# Side-chain preferences at a binding site on a HigA-family antidote protein

A tryptophan on one of the target's helices is the most distinctive residue of the site examined here, and nonpolar side chains and a pair of glutamates lie nearby. The target is a HigA-family addiction module antidote protein from unclassified Xanthomonadales, possibly represented by a single domain. The binder is a 91-residue minibinder. Binding has not been measured, and every structure and outcome described is a computational prediction.

Target sequence: MATINKQRPPVHPGDILAEEFLLPMHMSQYRLAKECQMSPRHVNELVKRLRAVTAPTALALGKFFGVDPQWWMNLQSHYELELARRSTVVAKKVARVKPFANAA

Starting binder sequence: SYAEEFGYRRAGPFPYESRDGVVFQILPSGYIIVDVIPDGSPPSESFEPLEIIRLSPDPTPEEVEAAIDEFLADPENRRRVEERLRRRRRR

Predicted starting complex, target first:
């Protein structure tokens, strides 16, 4: 039975890179690094959720895998927002922010 | 052609379903990427994930349908969808 677990860590673009692309293609992180002009450490950090997908990385991954670079960037933005929404520190700061449009 | 300009995406290489302006990209790895596209068109470069659902790999059609139904039945998800639809229709 499939379940949605909102307490799980947010999905990182690196999770999808590893599980949707590398694993089914039997592609090593080393080969991906070579093909995308990235260091093996850079790729490893993406897969381990320790590094953000930046625009240069999105362009490389997009070209290599044939996926719109914006697709990667949008997954990264979603991850960052989900992570921030789960942060009590961020929540406390945002709670003090007042909407501008309500001043009327 | 459409395919040449987006030779990689073809609405992504992934099948999708839509219901009432909500679009679900279904990945073989078990991820379902949820977006709000009022006319139900395939995801585009303006793709904006509302939620990512994680299922077991190679989900059956029944598992996918159940996950979609569960997502849409949740009042908070319906509120998030309606908020996004309102924003998108103002464009």
């Amino acid at each position: 039975m499939a379940t949605i677990n909102k307490q799980r860590p947010p999905v990182h673009p690196g999770d999808i890179l590893a599980e949707e692309f590398l694993l089914p293609m039997h592609m090593s992180q080393y080969r991906l690094a070579k093909e995308c002009q990235m260091s093996p450490r850079h790729v490893n950090e993406l897969v381990k959720r320790l590094r953000a997908v930046t625009a240069p990385t999105a362009l490389a991954l997009g070209k290599f895998f044939g996926v719109d670079p914006q697709w990667w960037m949008n997954l990264q933005s979603h991850y960052e927002l989900e992570l921030a929404r789960r942060s009590t520190v961020v929540a406390k700061k945002v709670a003090r922010v007042k909407p501008f449009a309500n001043a009327a | 052609s459409y395919a040449e300009e987006f030779g990689y995406r073809r609405a992504g290489p992934f099948p999708y379903e839509s219901r009432d302006g909500v679009v679900f990209q279904i990945l073989p790895s078990g991820y379902i990427i949820v977006d709000v596209i009022p006319d139900g068109s395939p995801p585009s470069e303006s793709f904006e994930p509302l939620e990512i659902i994680r299922l077991s790999p190679d989900p059956t059609p029944e598992e996918v349908e159940a996950a979609i139904d569960e997502f849409l039945a949740d009042p908070e998800n319906r509120r998030r969808v309606e908020e996004r639809l309102r924003r998108r229709r103002r464009r």

In the starting complex, binder F14, Q25, I33 and F47 gather around the target's tryptophan, W71. Binder L27, S29, Y31 and R54 meet the target glutamates E19 and E20, while the stretch from F47 to I52 runs past target N74 and H78. All mutations are in the binder, and each mutant is compared with the parent, the best design so far.

## The sheet face and its neighbouring loops

Q25→S + L50→M + R54→E is expected to weaken binding. Serine loses the hydrogen bond that Q25 makes to target W71, and binder I33 also comes away from that ring. The charge reversal at position 54 exchanges a salt bridge with target E19 for one with target R8, while position 50 only grazes target H78 with either side chain. The new ion pair apparently does not make up for the losses, and the starting design remains the parent.

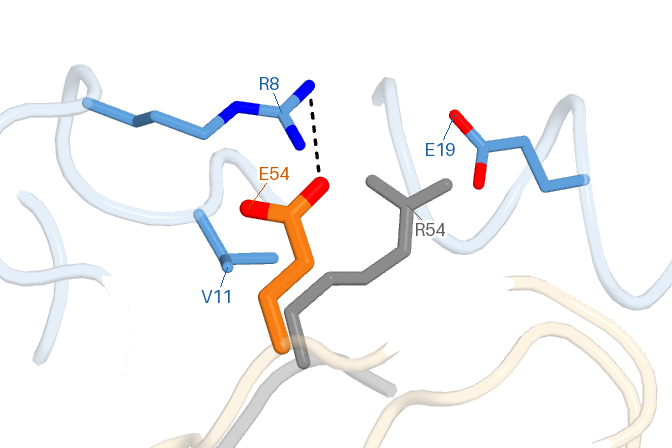
R54→E near target R8, V11 and E19, with the old side chain in gray, the new one in orange and target residues in blue. Only one of the repeated predictions is pictured each time, with dashes for its possible hydrogen bonds; a bond that most other predictions lack is treated as absent in the text.

Binding is next evaluated for Y8→N + Y31→I + I33→W, which is predicted to hurt it greatly. No reliable pose emerges. In the parent, Y8 has no stable contact, but Y31 lies against target V11, I16 and E19 and hydrogen-bonds to E19, and I33 rests on target W71. Isoleucine cannot supply that hydrogen bond, and a second tryptophan may crowd W71, although the effects cannot be separated.

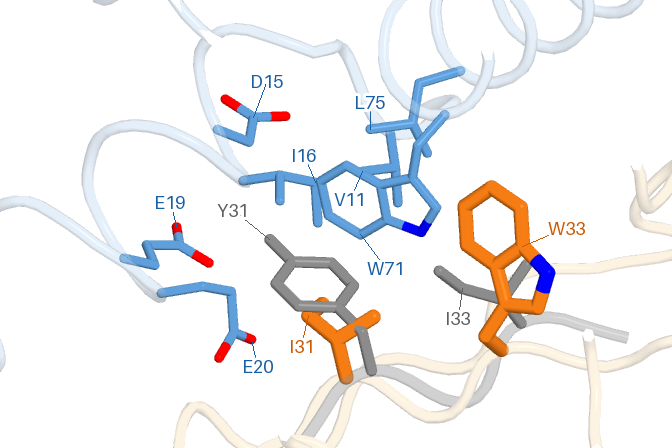
Y31→I + I33→W beside target V11, I16, E19 and W71.

If F14→M + L27→N + P49→Q is introduced, the binder is predicted to bind worse. Again the complex cannot be placed with confidence. In the parent, F14 touches target E20, F21 and W71, L27 leans on E20, and P49 sits against target N74 and H78. More flexible or more polar replacements plausibly loosen this packing.

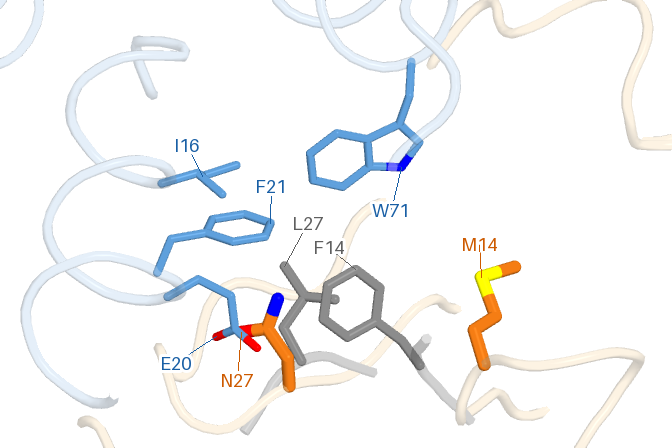
F14→M + L27→N, laid onto the parent's pose, near target E20, F21 and W71.

The expectation for Y2→L + Q25→E is that binding stays about the same. Position 2 makes no lasting contact in either form. Glutamate at 25 gives up the hydrogen bond to target W71, but the pose shifts, so that binder S29 bonds to the backbone of target E19 and Y31 reaches target E20. These gains may compensate, suggesting that the Q25 bond is dispensable here. The parent is retained.

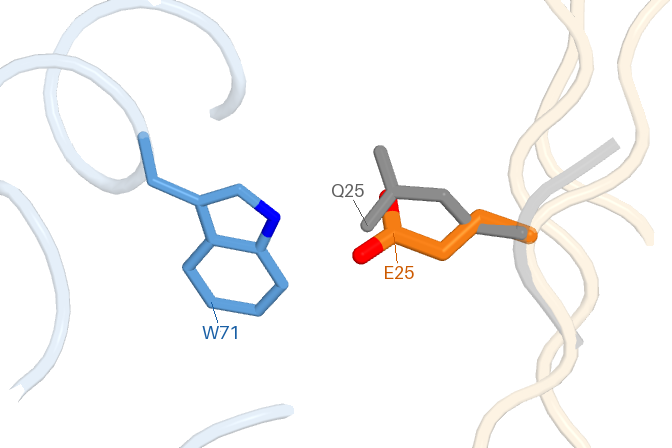
Q25→E beside target W71.

Evaluation of L27→N + N77→Y predicts a loss of binding strength. The model finds no dependable arrangement for this mutant. Binder N77 only brushes target K6, whereas L27 lies against target E20. Both mutants carrying L27→N lose a reliable pose, which casts suspicion on a small polar residue there, though it is never tested alone.

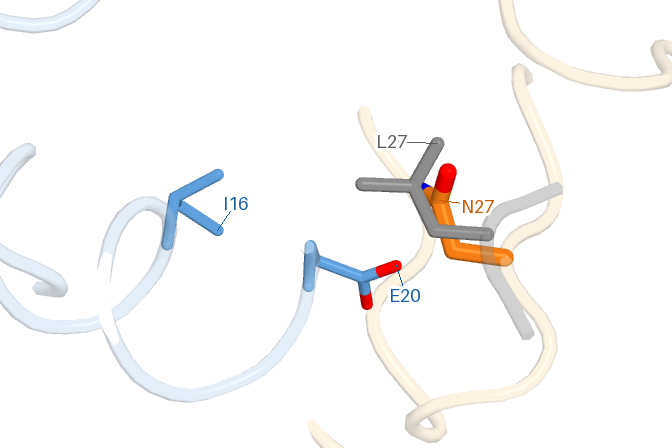
L27→N near target I16 and E20.

## The rim and the contacts with target E19 and E20

With E48→M + L55→I + E70→Q, the binder should bind about equally well, according to the model. Position 48 has no stable partner before or after. In a shifted pose, position 55 leaves target A2, position 70 loses its faint contact with target A2 and I4, and binder I53 also releases I4. The target's N-terminal segment therefore seems to contribute little.

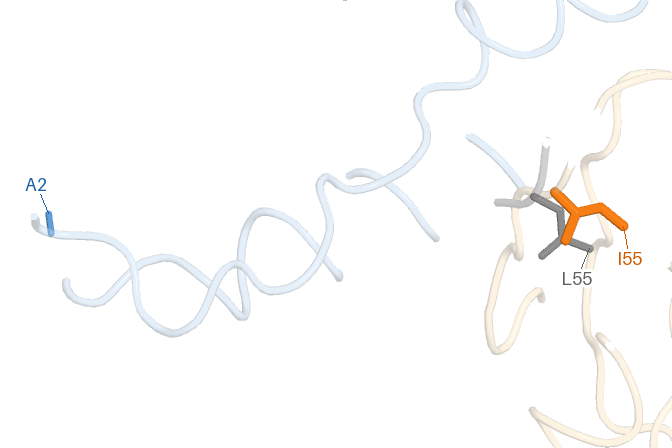
L55→I near target A2.

L27→F + F71→M is expected to leave binding essentially unchanged. The phenylalanine at 27 keeps target E20 and extends to target W71, while binder F14 loses E20. Methionine at binder position 71 drops a marginal contact with target I4. The larger ring appears to redistribute the packing without improving it.

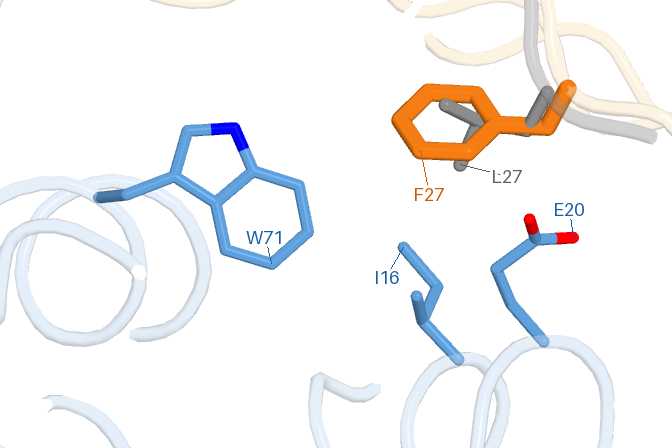
L27→F among target I16, E20 and W71.

Binding is also evaluated for R9→K + L27→F, which in the prediction neither helps nor hurts. Position 9 makes no persistent contact, and F27 again spans target E20 and W71. The pose adjusts, with binder F14 trading target E20 for V67. In this parent, position 27 seems to accept either leucine or phenylalanine.

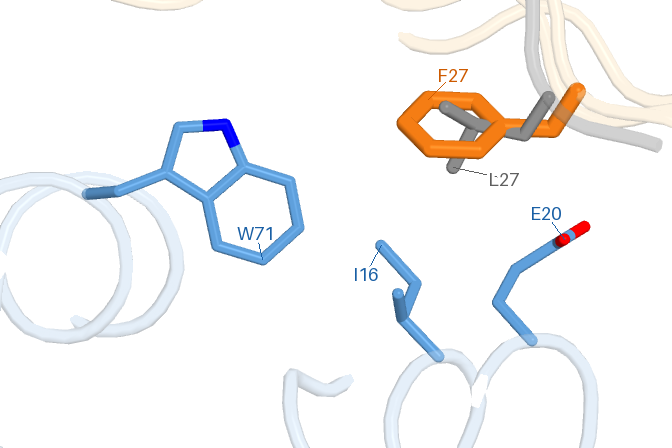
L27→F in the mutant that also carries R9→K, with target I16, E20 and W71.

If E45→D + N77→G is made, predicted binding is much as before. The shorter acid at 45 no longer touches target Q70, yet it remains close to the like charge of target D68, so any repulsion presumably persists. Glycine at 77 removes only a glancing contact with target K6. None of these neutral mutants is carried forward.

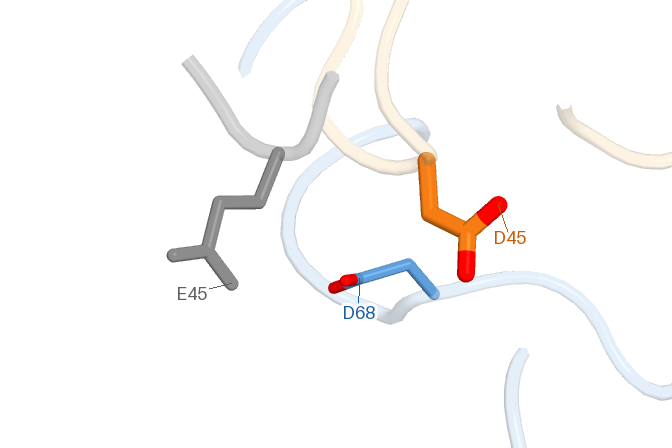
E45→D near target D68, with the parent binder laid onto the new pose.

The model suggests that Y8→R + R54→Y weakens binding. Binder position 8 has no stable contact with either residue. Tyrosine at 54, however, cannot form arginine's salt bridge and only skims target E19. Together with the earlier R54→E mutant, this points to a preference for positive charge opposite E19.

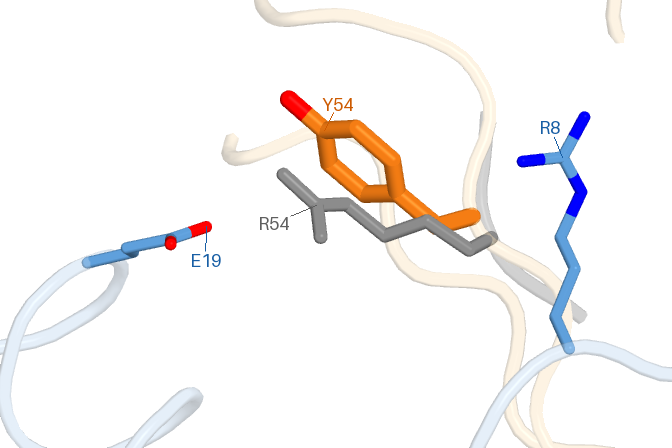
R54→Y near target R8 and E19.

## The loop and strand along target N74 and H78

Binding is evaluated for S46→A + F47→P + E51→D, which is predicted to help it greatly. The pose shifts, and position 46, formerly just within reach of target N74, now nestles against target D68, Q70 and W71 and forms a backbone hydrogen bond to N74. P47 preserves phenylalanine's contact with W71 and its backbone bond to N74. D51 no longer sits near the like charge of target E82.

Proline may stiffen the loop in a shape that seats the small alanine, and reduced repulsion may add to the gain, but no mutation can be credited individually. This mutant becomes the parent.

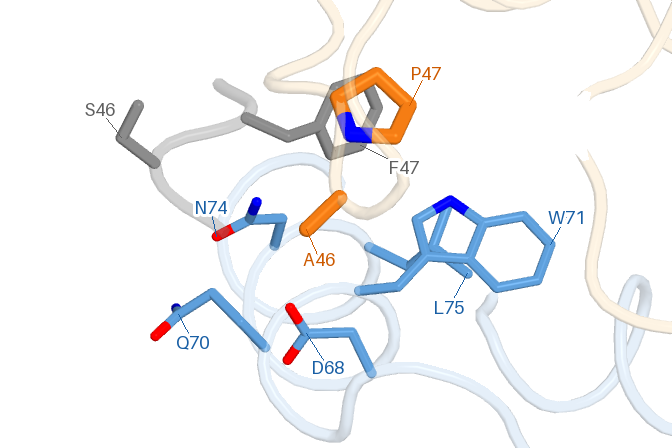
S46→A + F47→P against target D68, Q70, W71 and N74.

If this parent receives A46→S + P47→H + D51→F, it is predicted to bind far worse. Both backbone bonds to target N74 survive a shift in pose, but S46 loses target D68 and W71, and H47 also leaves W71. F51, like the aspartate, scarcely reaches target H78. The backbone bonds thus seem insufficient without close nonpolar packing on the tryptophan.

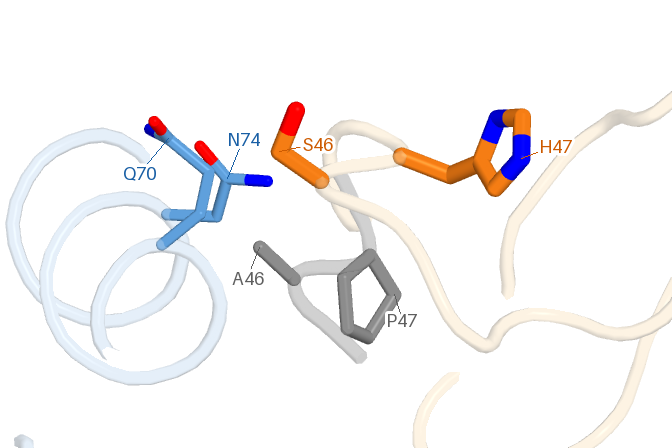
A46→S + P47→H near target Q70 and N74, with the parent binder laid onto the new pose.

P49→M + I52→M is expected to weaken binding sharply. Both methionines keep their predecessors' packing partners, target N74 and H78 for position 49 and V11 and H78 for position 52, and both add target L75. However, the pose moves, the backbone bond from 49 to H78 disappears, and binder A46 loses target D68. Long, flexible chains may hold this segment in register less well than proline and a β-branched residue.

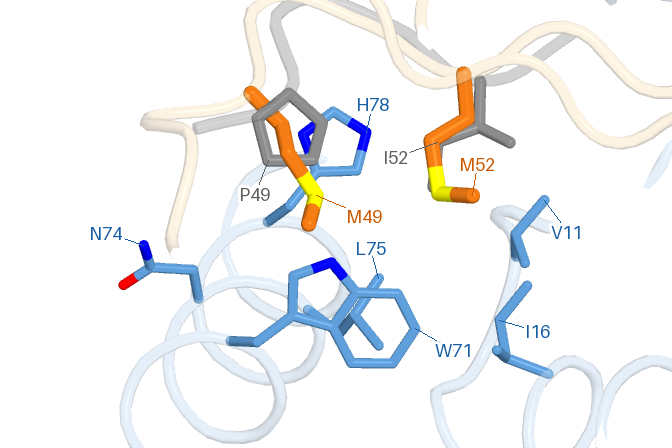
P49→M + I52→M beside target V11, N74, L75 and H78.

## The flanks and centre of the site

Evaluation of P13→R + R54→K predicts a large gain in binding strength. P13 has no stable contact, whereas arginine, in a shifted pose, lies against target F21 and hydrogen-bonds to the backbone of target F65. Its long chain can cover a ring while its tip donates to a carbonyl. In the current parent, R54 has left target E19 and merely grazes target R8, and lysine restores the E19 salt bridge. Either change may account for the gain, and both are carried forward in the new parent.

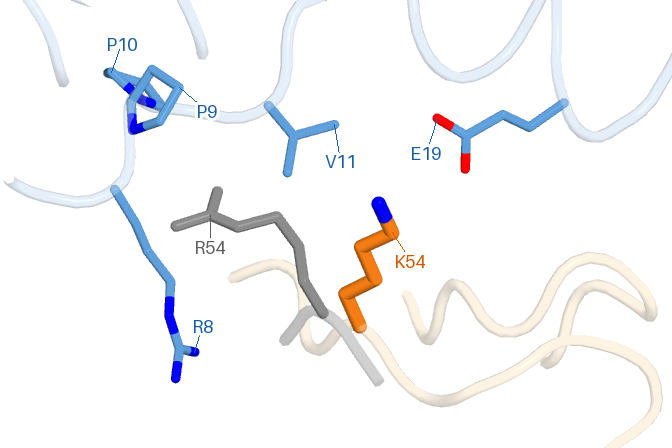
R54→K near target R8, V11 and E19.

With R13→I + Q25→N + A46→V, the binder is predicted to bind much more weakly. Isoleucine loses arginine's contacts with target F21 and F65, and the shorter amide at 25 no longer bonds to target W71. V46 retains alanine's contacts, but the pose shifts and binder F14 and L27 both leave W71. The losses at position 13 and around the tryptophan are the likelier causes, though valine's bulk may contribute.

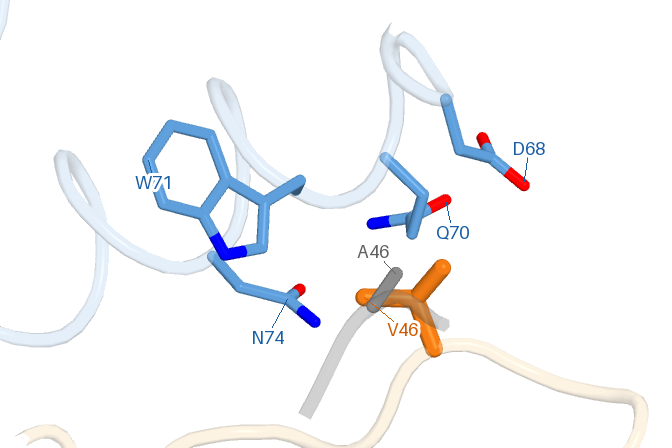
A46→V against target D68, Q70, W71 and N74.

The expectation for L27→V + I33→K + E48→D is a large drop in affinity. Valine loses the contact that L27 makes with target W71 in this parent and hardly reaches target E20. K33 stays on W71 and gains a salt bridge to E20, while position 48 remains marginal to target N74. The pose shifts, and binder R13 releases target F21 and F65. The new ion pair probably cannot repay these losses and the cost of a charge beside the tryptophan.

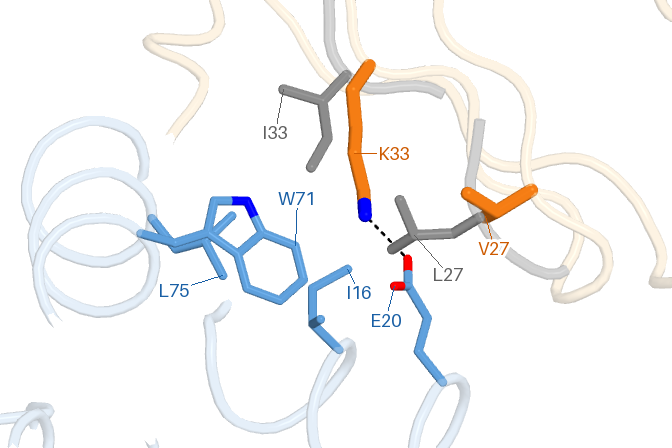
L27→V + I33→K near target I16, E20 and W71.

Binding is evaluated for Q25→K + L27→F + I52→V, which is predicted to hurt it severely. K25 loses the bond to target W71, F27 touches target E20 but not W71, and the smaller V52 keeps target V11 but loses H78. The pose changes, and binder R13 again leaves target F21 and F65. Since the starting design tolerates L27→F, the cause may lie in the accompanying mutations or in this parent's different fit.

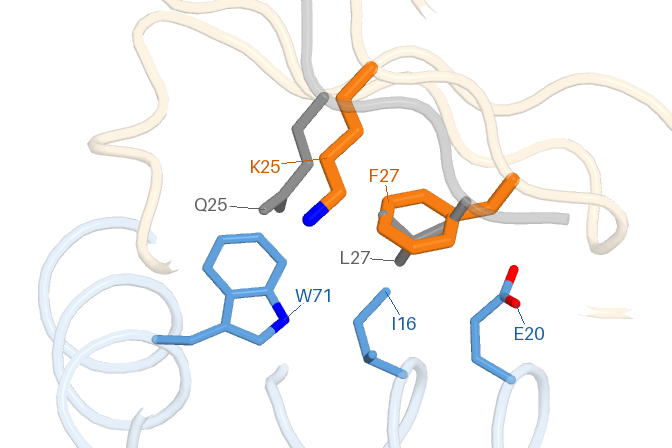
Q25→K + L27→F near target I16, E20 and W71.

## The interface as a whole

The best design carries P13→R + S46→A + F47→P + E51→D + R54→K. It has a confidently modelled interface and is predicted to bind far better than the starting design.

Best binder sequence: SYAEEFGYRRAGRFPYESRDGVVFQILPSGYIIVDVIPDGSPPSEAPEPLDIIKLSPDPTPEEVEAAIDEFLADPENRRRVEERLRRRRRR

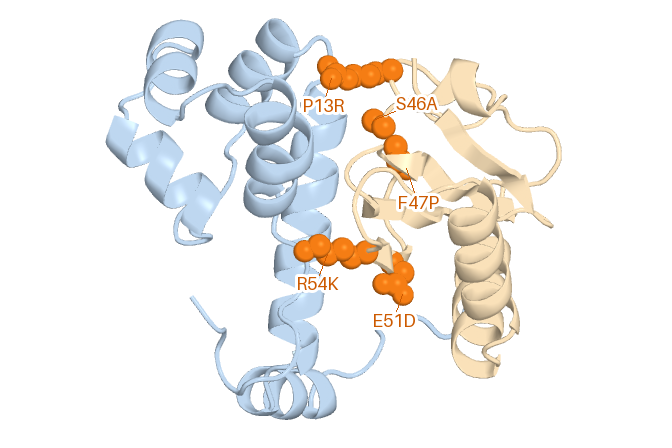
The whole final complex, with the target in pale blue, the binder in pale orange and side chains that differ from the start as orange spheres.

The predictions favor a binder that surrounds target W71 with nonpolar side chains: an aromatic residue at 14, leucine at 27, isoleucine at 33, and a compact alanine and proline at 46 and 47. Glutamine at 25 adds a hydrogen bond to the ring. The backbone at 46, 47 and 49 should bond to target N74 and H78, supported by proline at 49 and isoleucine at 52. On the flanks, the models favor arginine at 13 for target F21 and F65, and a serine at 29, tyrosine at 31 and lysine at 54 for target E19 and E20.

The changes to avoid are inferred from combined mutations. They include small or polar residues at 27, a charge or a bulky ring at 33, polar replacements at 46 and 47, flexible chains at 49 and 52, and loss of the positive charge at 54. Contacts with the target's N-terminus appear dispensable, and a new contact seems to offer little if it displaces those around W71.